The site on this bacterial HTH arsR-type domain-containing protein posed a problem of mixed chemistry. Across its helices, strands and loops, nonpolar and aromatic side chains lay among polar and charged ones, and a binder had to accommodate both kinds. All structures and binding effects described here were computed, and none was measured.

Target sequence: MTTVLPITDLQACCSPVTREVMDAGAAATLSRALKALADPARLRLLSMVSAHVDGEACVCDLTEPLGLSQPTVSHHLKVLVDAGFLTRSKRGTWAYYRLVPGALDQVAGLLANP

Starting minibinder, 71 residues: SEREEFERYLRKLLRIFRRVSRRYGVEAADAEVAAEYERILARLSPAERHRFMAMFEKFFHENFPDEDEDD

Co-folded model of the target and the binder:
């Protein structure tokens, strides 16, 4: 697969799993998104980043509350960035992480179409 | 110097990751790296820990490639 669709494009291309037959590309993209969410630490990281000032958190602020080492937290954050749930930027010596607007809503809408 | 010492620690973490990942998989490697990282921090003052943590973050992004980035 030469291109992985951003999570934000799933609503444009794809119907909820229970409404129409999903093609293989859409299923692979949704599967990768769900796999990225299927970890207690990663769910907590998303919640913590969302709650931080201006919706952005430094990796330095995320390790102690989770009781995880920085390498473990950095790995989880990378998984979430690669899946399209977070963006990373560097300020001075530290990396900061921010929620991708609407990414969680896109995945939720594909699963629980009202 | 501090920089040289920290670089030695960082290269050790990378060697552990590569060796363990090849033999036992990424999850085992992550656990071993985390354990050694905490042992390193235990040797450092609070100010040194802060600087090492920042240096690790840069090193991680430069040297721990995203295995899924090819997708």
């Amino acid at each position: 697969m030469t291109t992985v669709l951003p999570i934000t494009d799933l609503q444009a291309c794809c119907s909820p799993v229970t409404r129409e037959v999903m093609d293989a590309g859409a299923a692979a993209t949704l599967s990768r998104a769900l796999k990225a969410l299927a970890d207690p630490a990663r769910l907590r990281l998303l919640s913590m980043v969302s709650a931080h000032v201006d919706g952005e958190a430094c990796v330095c602020d995320l390790t102690e509350p989770l009781g995880l080492s920085q390498p473990t937290v950095s790995h989880h954050l990378k998984v979430l960035v690669d899946a399209g749930f977070l963006t990373r930027s560097k300020r001075g010596t530290w990396a900061y992480y921010r929620l991708v607007p609407g990414a969680l809503d896109q995945v939720a809408g594909l699963l629980a179409n009202p | 110097s501090e920089r040289e010492e920290f670089e030695r620690y960082l290269r050790k973490l990378l060697r552990i990751f590569r060796r363990v990942s090849r033999r036992y998989g990424v999850e085992a490697a992550d656990a071993e790296v985390a354990a050694e990282y905490e042992r390193i921090l235990a040797r450092l003052s609070p100010a040194e820990r802060h600087r090492f943590m920042a240096m690790f973050e840069k090193f991680f992004h430069e040297n721990f490639p995203d295995e899924d980035e090819d997708d």

For D66T, predicted binding to the target was higher than for the starting design. With Asp66 in its C-terminal loop, the binder had no reliable placement, whereas Thr66 settled against the target's His75, Lys78 and Val79. A small, neutral side chain with a methyl group probably suited this partly nonpolar patch better than a carboxylate. This variant became the incumbent.

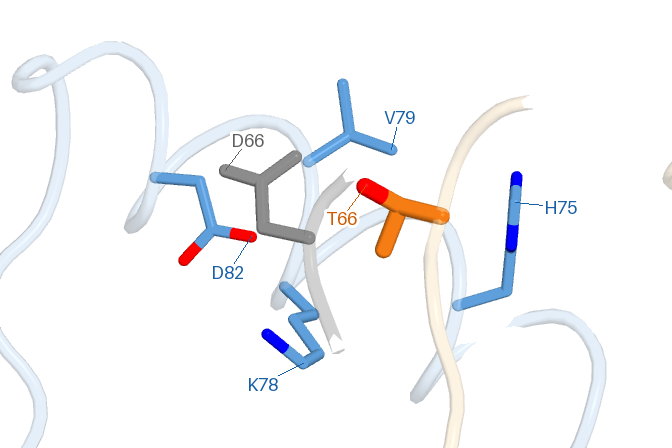
D66T near target His75, Lys78, Val79 and Asp82, with the old binder laid onto the new pose, the old side chain gray, the new one orange and target residues blue. Only one of the repeated predictions is pictured each time, with dashes for its possible hydrogen bonds; the discussion ignores those that don't recur across predictions.

As I read the prediction, F64V was a loss for binding. Phe64, in the same binder loop, had only grazed the target's Lys78, yet with valine the complex could no longer be placed with confidence. So light a contact did not explain the result. Phe64 stayed.

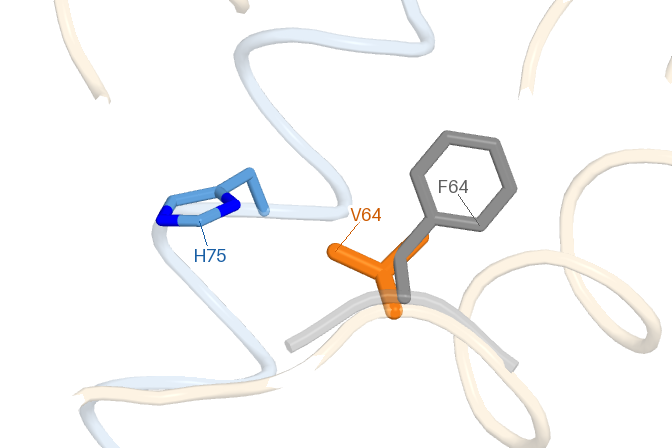
F64V, shown with target His75.

Next came F60D, and the predicted call was sharply reduced binding. In the binder's third helix, Phe60 had rested on target Ser74, His75 and Lys78, while the aspartate variant had no dependable pose. Trading a broad ring for a short, charged group likely removed packing and made burial costly. The incumbent stood.

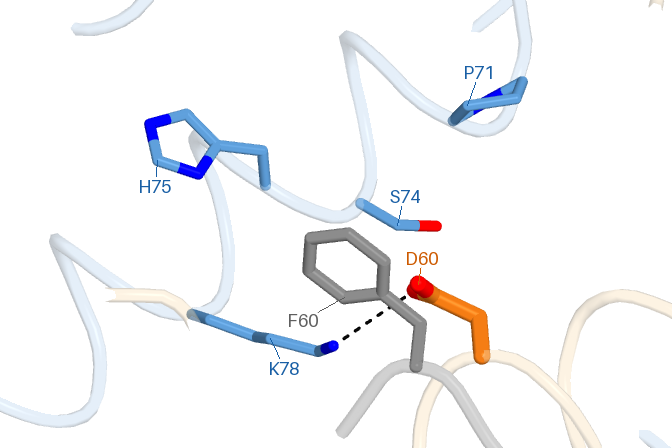
F60D beside target Pro71, Ser74, His75 and Lys78.

For Y37R, binding was expected to fall steeply. Tyr37, in the binder's second helix, had hydrogen-bonded to target Gln70 and lain against both Gln70 and Pro71. The arginine variant found no convincing position and was dropped. Arginine can donate hydrogen bonds, but it presumably could not replace an aromatic face against proline.

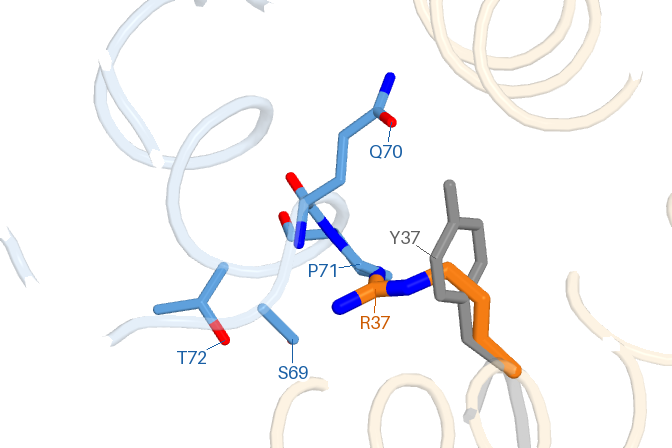
Y37R laid onto the earlier design's pose, with target Ser69, Gln70, Pro71 and Thr72.

For E38F, modelled binding was much lower. The binder's Glu38, also in the second helix, had merely brushed target Ser69, but phenylalanine left the whole arrangement uncertain. The contacts offered no explanation for a loss this large. Glu38 was retained.

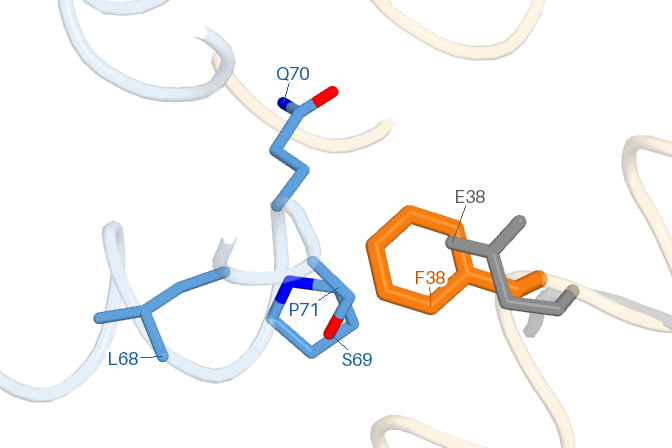
E38F laid onto the earlier design's pose, with target Leu68, Ser69, Gln70 and Pro71.

The way I saw it, E57K was a large loss for predicted binding. From the binder's third helix, Glu57 had formed a salt bridge with target Arg88, hydrogen-bonded to Tyr97 and leaned on Val59. Lysine gave no trustworthy pose, plausibly because it brought a positive charge toward the arginine and could not accept a hydrogen bond. The incumbent was unchanged.

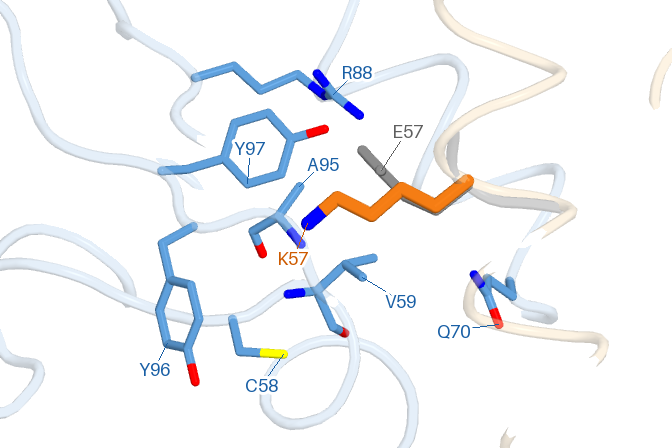
E57K laid onto the earlier design's pose, with target residues including Val59, Arg88 and Tyr97.

I looked at H61F, where the predicted call was greatly enhanced binding. His61, in the binder's third helix, had touched only target Arg88. Phe61 kept that contact, reached Lys78 and Val81, and made a backbone hydrogen bond to Lys78. The more hydrophobic ring seemed to fit the surface formed by valine and the carbon stems of the two basic residues. Elsewhere, binder Ala34 met target Pro71 and the backbone of binder Phe64 bonded to Lys78, while binder Phe60 parted from that lysine. The new incumbent was H61F+D66T.

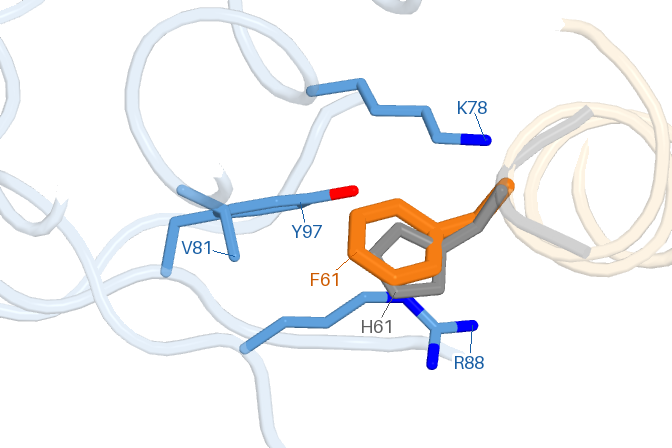
H61F among target Lys78, Val81, Arg88 and Tyr97.

For A54F, binding was expected to fall a long way. Ala54, in the binder's third helix, had nestled against target Thr93 and Trp94. Phenylalanine kept only Trp94, and binder Ala34 came away from target Pro71. I inferred that there was too little room for a ring, which nudged the binder out of place. Alanine stayed.

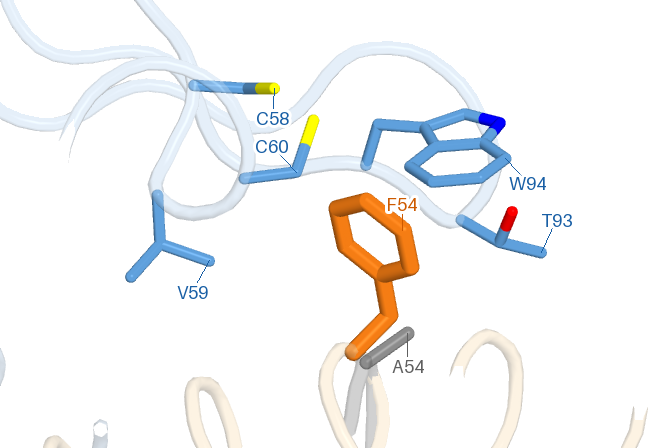
A54F with target residues including Val59, Thr93 and Trp94.

For E67W, computed binding was lower. Glu67, in the binder's terminal loop, had no consistent partner, whereas tryptophan reached target His75. Binder Phe60 also regained target Lys78. However, His75 lost its hydrogen bond with binder Asp30 and its contact with binder Thr66, and binder Ala34 left target Pro71. The indole may have displaced more useful partners of the histidine, and it was not kept.

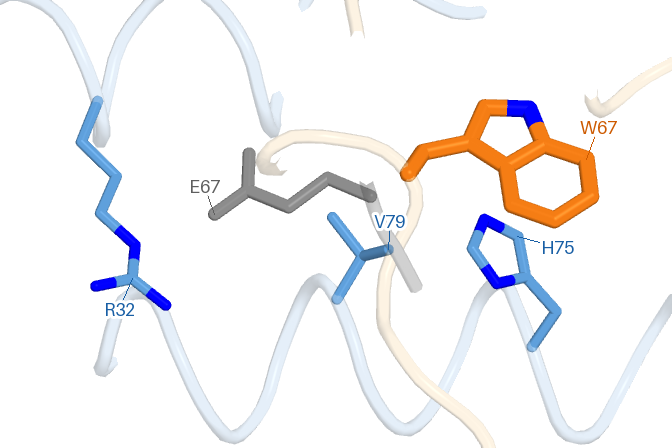
E67W with target Arg32, His75 and Val79.

By my reading, F60M was a heavy loss for predicted binding. Methionine kept the ring's contacts with target Ser74 and His75 and added Pro71. Binder Phe17 and Val26 also reached His75, while binder Thr66 left it and hydrogen-bonded to target Asp82. Binder Ala34 lost Pro71, and binder Phe64 lost its backbone bond to target Lys78. A flexible chain apparently seated the helix less well than a flat, rigid ring. Phe60 remained.

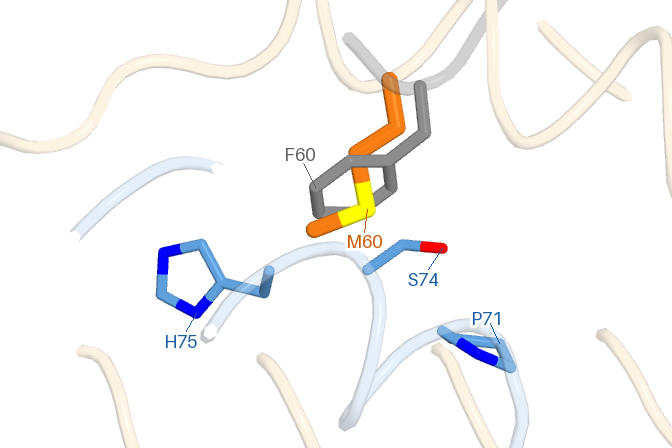
F60M beside target Pro71, Ser74 and His75.

On F61D, the predicted call was strongly reduced binding. Aspartate formed a salt bridge with target Arg88 but gave up Val81 and Lys78, including the backbone hydrogen bond. Although binder Glu57 gained target Ala95, the binder's Ala34, Phe64 and Thr66 lost their respective links to target Pro71, Lys78 and His75. The charge pair seemed a poor exchange for nonpolar coverage, and the incumbent held.

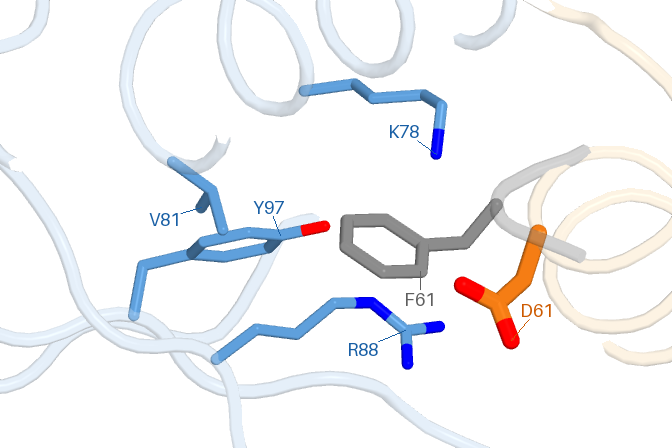
F61D among target Lys78, Val81, Arg88 and Tyr97.

For F60L, binding was expected to fall. Leucine still lay on target Ser74 and His75 and also reached Lys78. Binder Phe17 and the Pro65 backbone engaged His75, and binder Thr66 touched target Asp82. In exchange, the binder's Ala34, Phe56 and Phe64 lost their respective links to target Pro71, Gln70 and Lys78. Leucine cost less than methionine had, but both results suggested that hydrophobicity without the ring's shape was insufficient. The mutation was set aside.

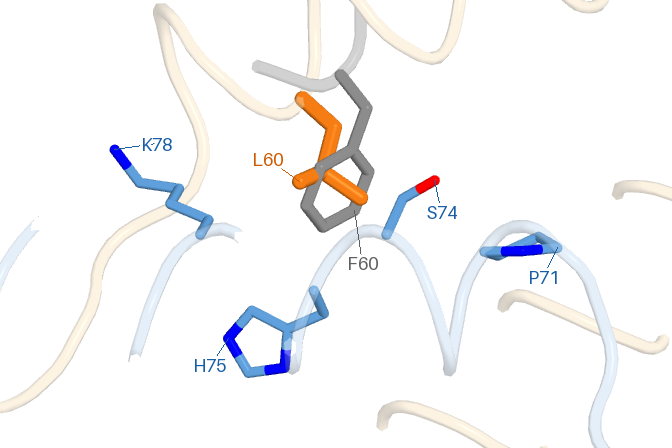
F60L beside target Pro71, Ser74, His75 and Lys78.

For F56W, predicted binding was lower. In the binder's third helix, tryptophan preserved the contacts of Phe56 with target Gln70 and Pro71 and added a hydrogen bond to Ser74. Binder Phe60 picked up target Lys78, but the backbones of binder Phe61 and Phe64 both lost their bonds to it. The larger ring may have shifted the end of the helix. Phe56 was kept.

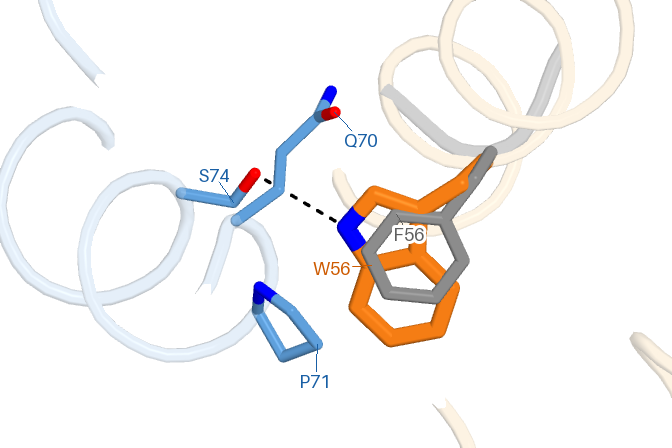
F56W with target Gln70, Pro71 and Ser74.

As I saw it, F61L was a major loss for modelled binding. Leucine touched target Arg88 but no longer engaged Lys78 or Val81. Binder Glu57 lost its salt bridge to Arg88 while gaining a hydrogen bond to target Ser74, and the links made by binder Ala34 and Phe64 went again. Taken with histidine and aspartate, this suggested that the position needed both nonpolar character and a phenyl ring's reach. Phe61 stayed.

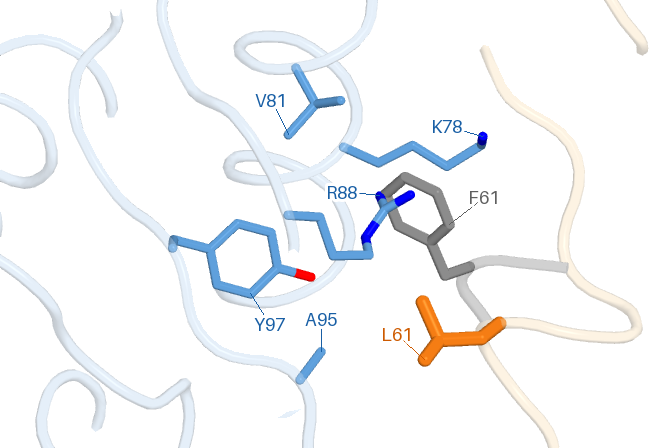
F61L among target Lys78, Val81, Arg88, Ala95 and Tyr97.

I turned to E57Q, and the predicted call was reduced binding. Glutamine stayed against target Val59, added Trp94, and hydrogen-bonded to Arg88 and the backbone of Thr93. It lacked glutamate's salt bridge and bond to target Tyr97, and binder Ala34 slipped off target Pro71. As with lysine, the likeliest reading was that negative charge mattered here. Glu57 remained.

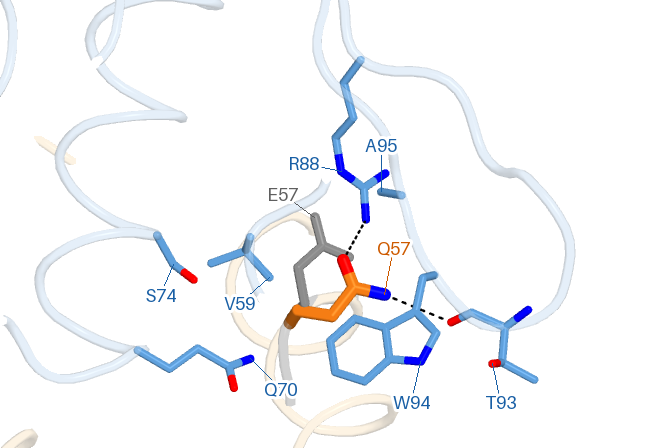
E57Q with target residues including Val59, Arg88, Thr93 and Trp94.

For D30I, binding was expected to rise. Asp30, in the binder's second helix, had touched and hydrogen-bonded to target His75. Isoleucine gave up the bond but lay against both Thr72 and His75, and binder Thr66 gained a hydrogen bond to target Asp82. A branched nonpolar side chain probably covered this spot without the cost of stripping water from a carboxylate. This variant became the incumbent.

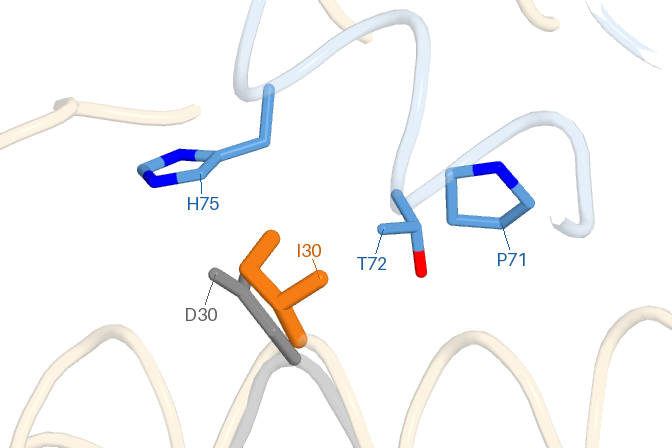
D30I beside target Pro71, Thr72 and His75.

The best variant overall was D30I+H61F+D66T, which had a confidently modelled interface and far better predicted binding than the start.

Final sequence: SEREEFERYLRKLLRIFRRVSRRYGVEAAIAEVAAEYERILARLSPAERHRFMAMFEKFFFENFPTEDEDD

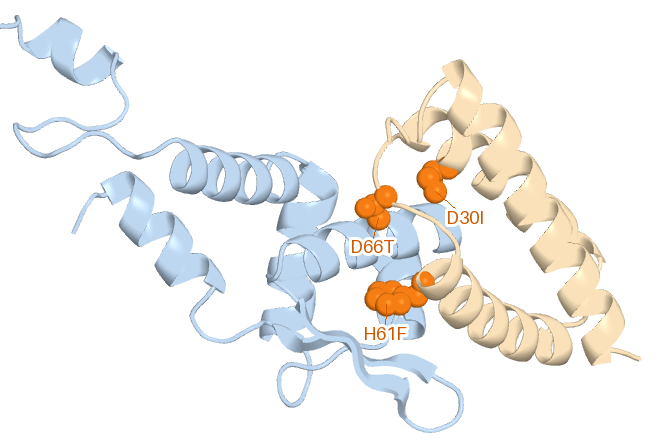
The whole final complex, with the target pale blue, the binder pale orange and the side chains of D30I+H61F+D66T as orange spheres.

The predictions favored an interface carried by the binder's second and third helices and the loop after them. On the third helix, they preferred phenylalanine at 56 and 60, along the target helix from Gln70 to His75, and at 61, against target Lys78, Val81 and Arg88. The same binder helix did best with a small residue at 54, beside target Thr93 and Trp94, and a negatively charged glutamate at 57, facing target Arg88 and Tyr97. On the second helix, the preferences were isoleucine at 30, over target Thr72 and His75, and tyrosine at 37, on target Gln70 and Pro71. In the loop, neutral threonine suited position 66. Binder Glu38 and Phe64 were also worth keeping, although their side-chain contacts did not show why.

The predictions disfavored replacing the binder's interface phenylalanines or tyrosine with charged or aliphatic residues, neutralizing or reversing the charge at 57, and adding bulk at 38, 54, 56 or 67. A new hydrogen bond or salt bridge tended not to pay when it came with the loss of the binder's backbone bonds to target Lys78 or of the fit of its Ala34 against target Pro71.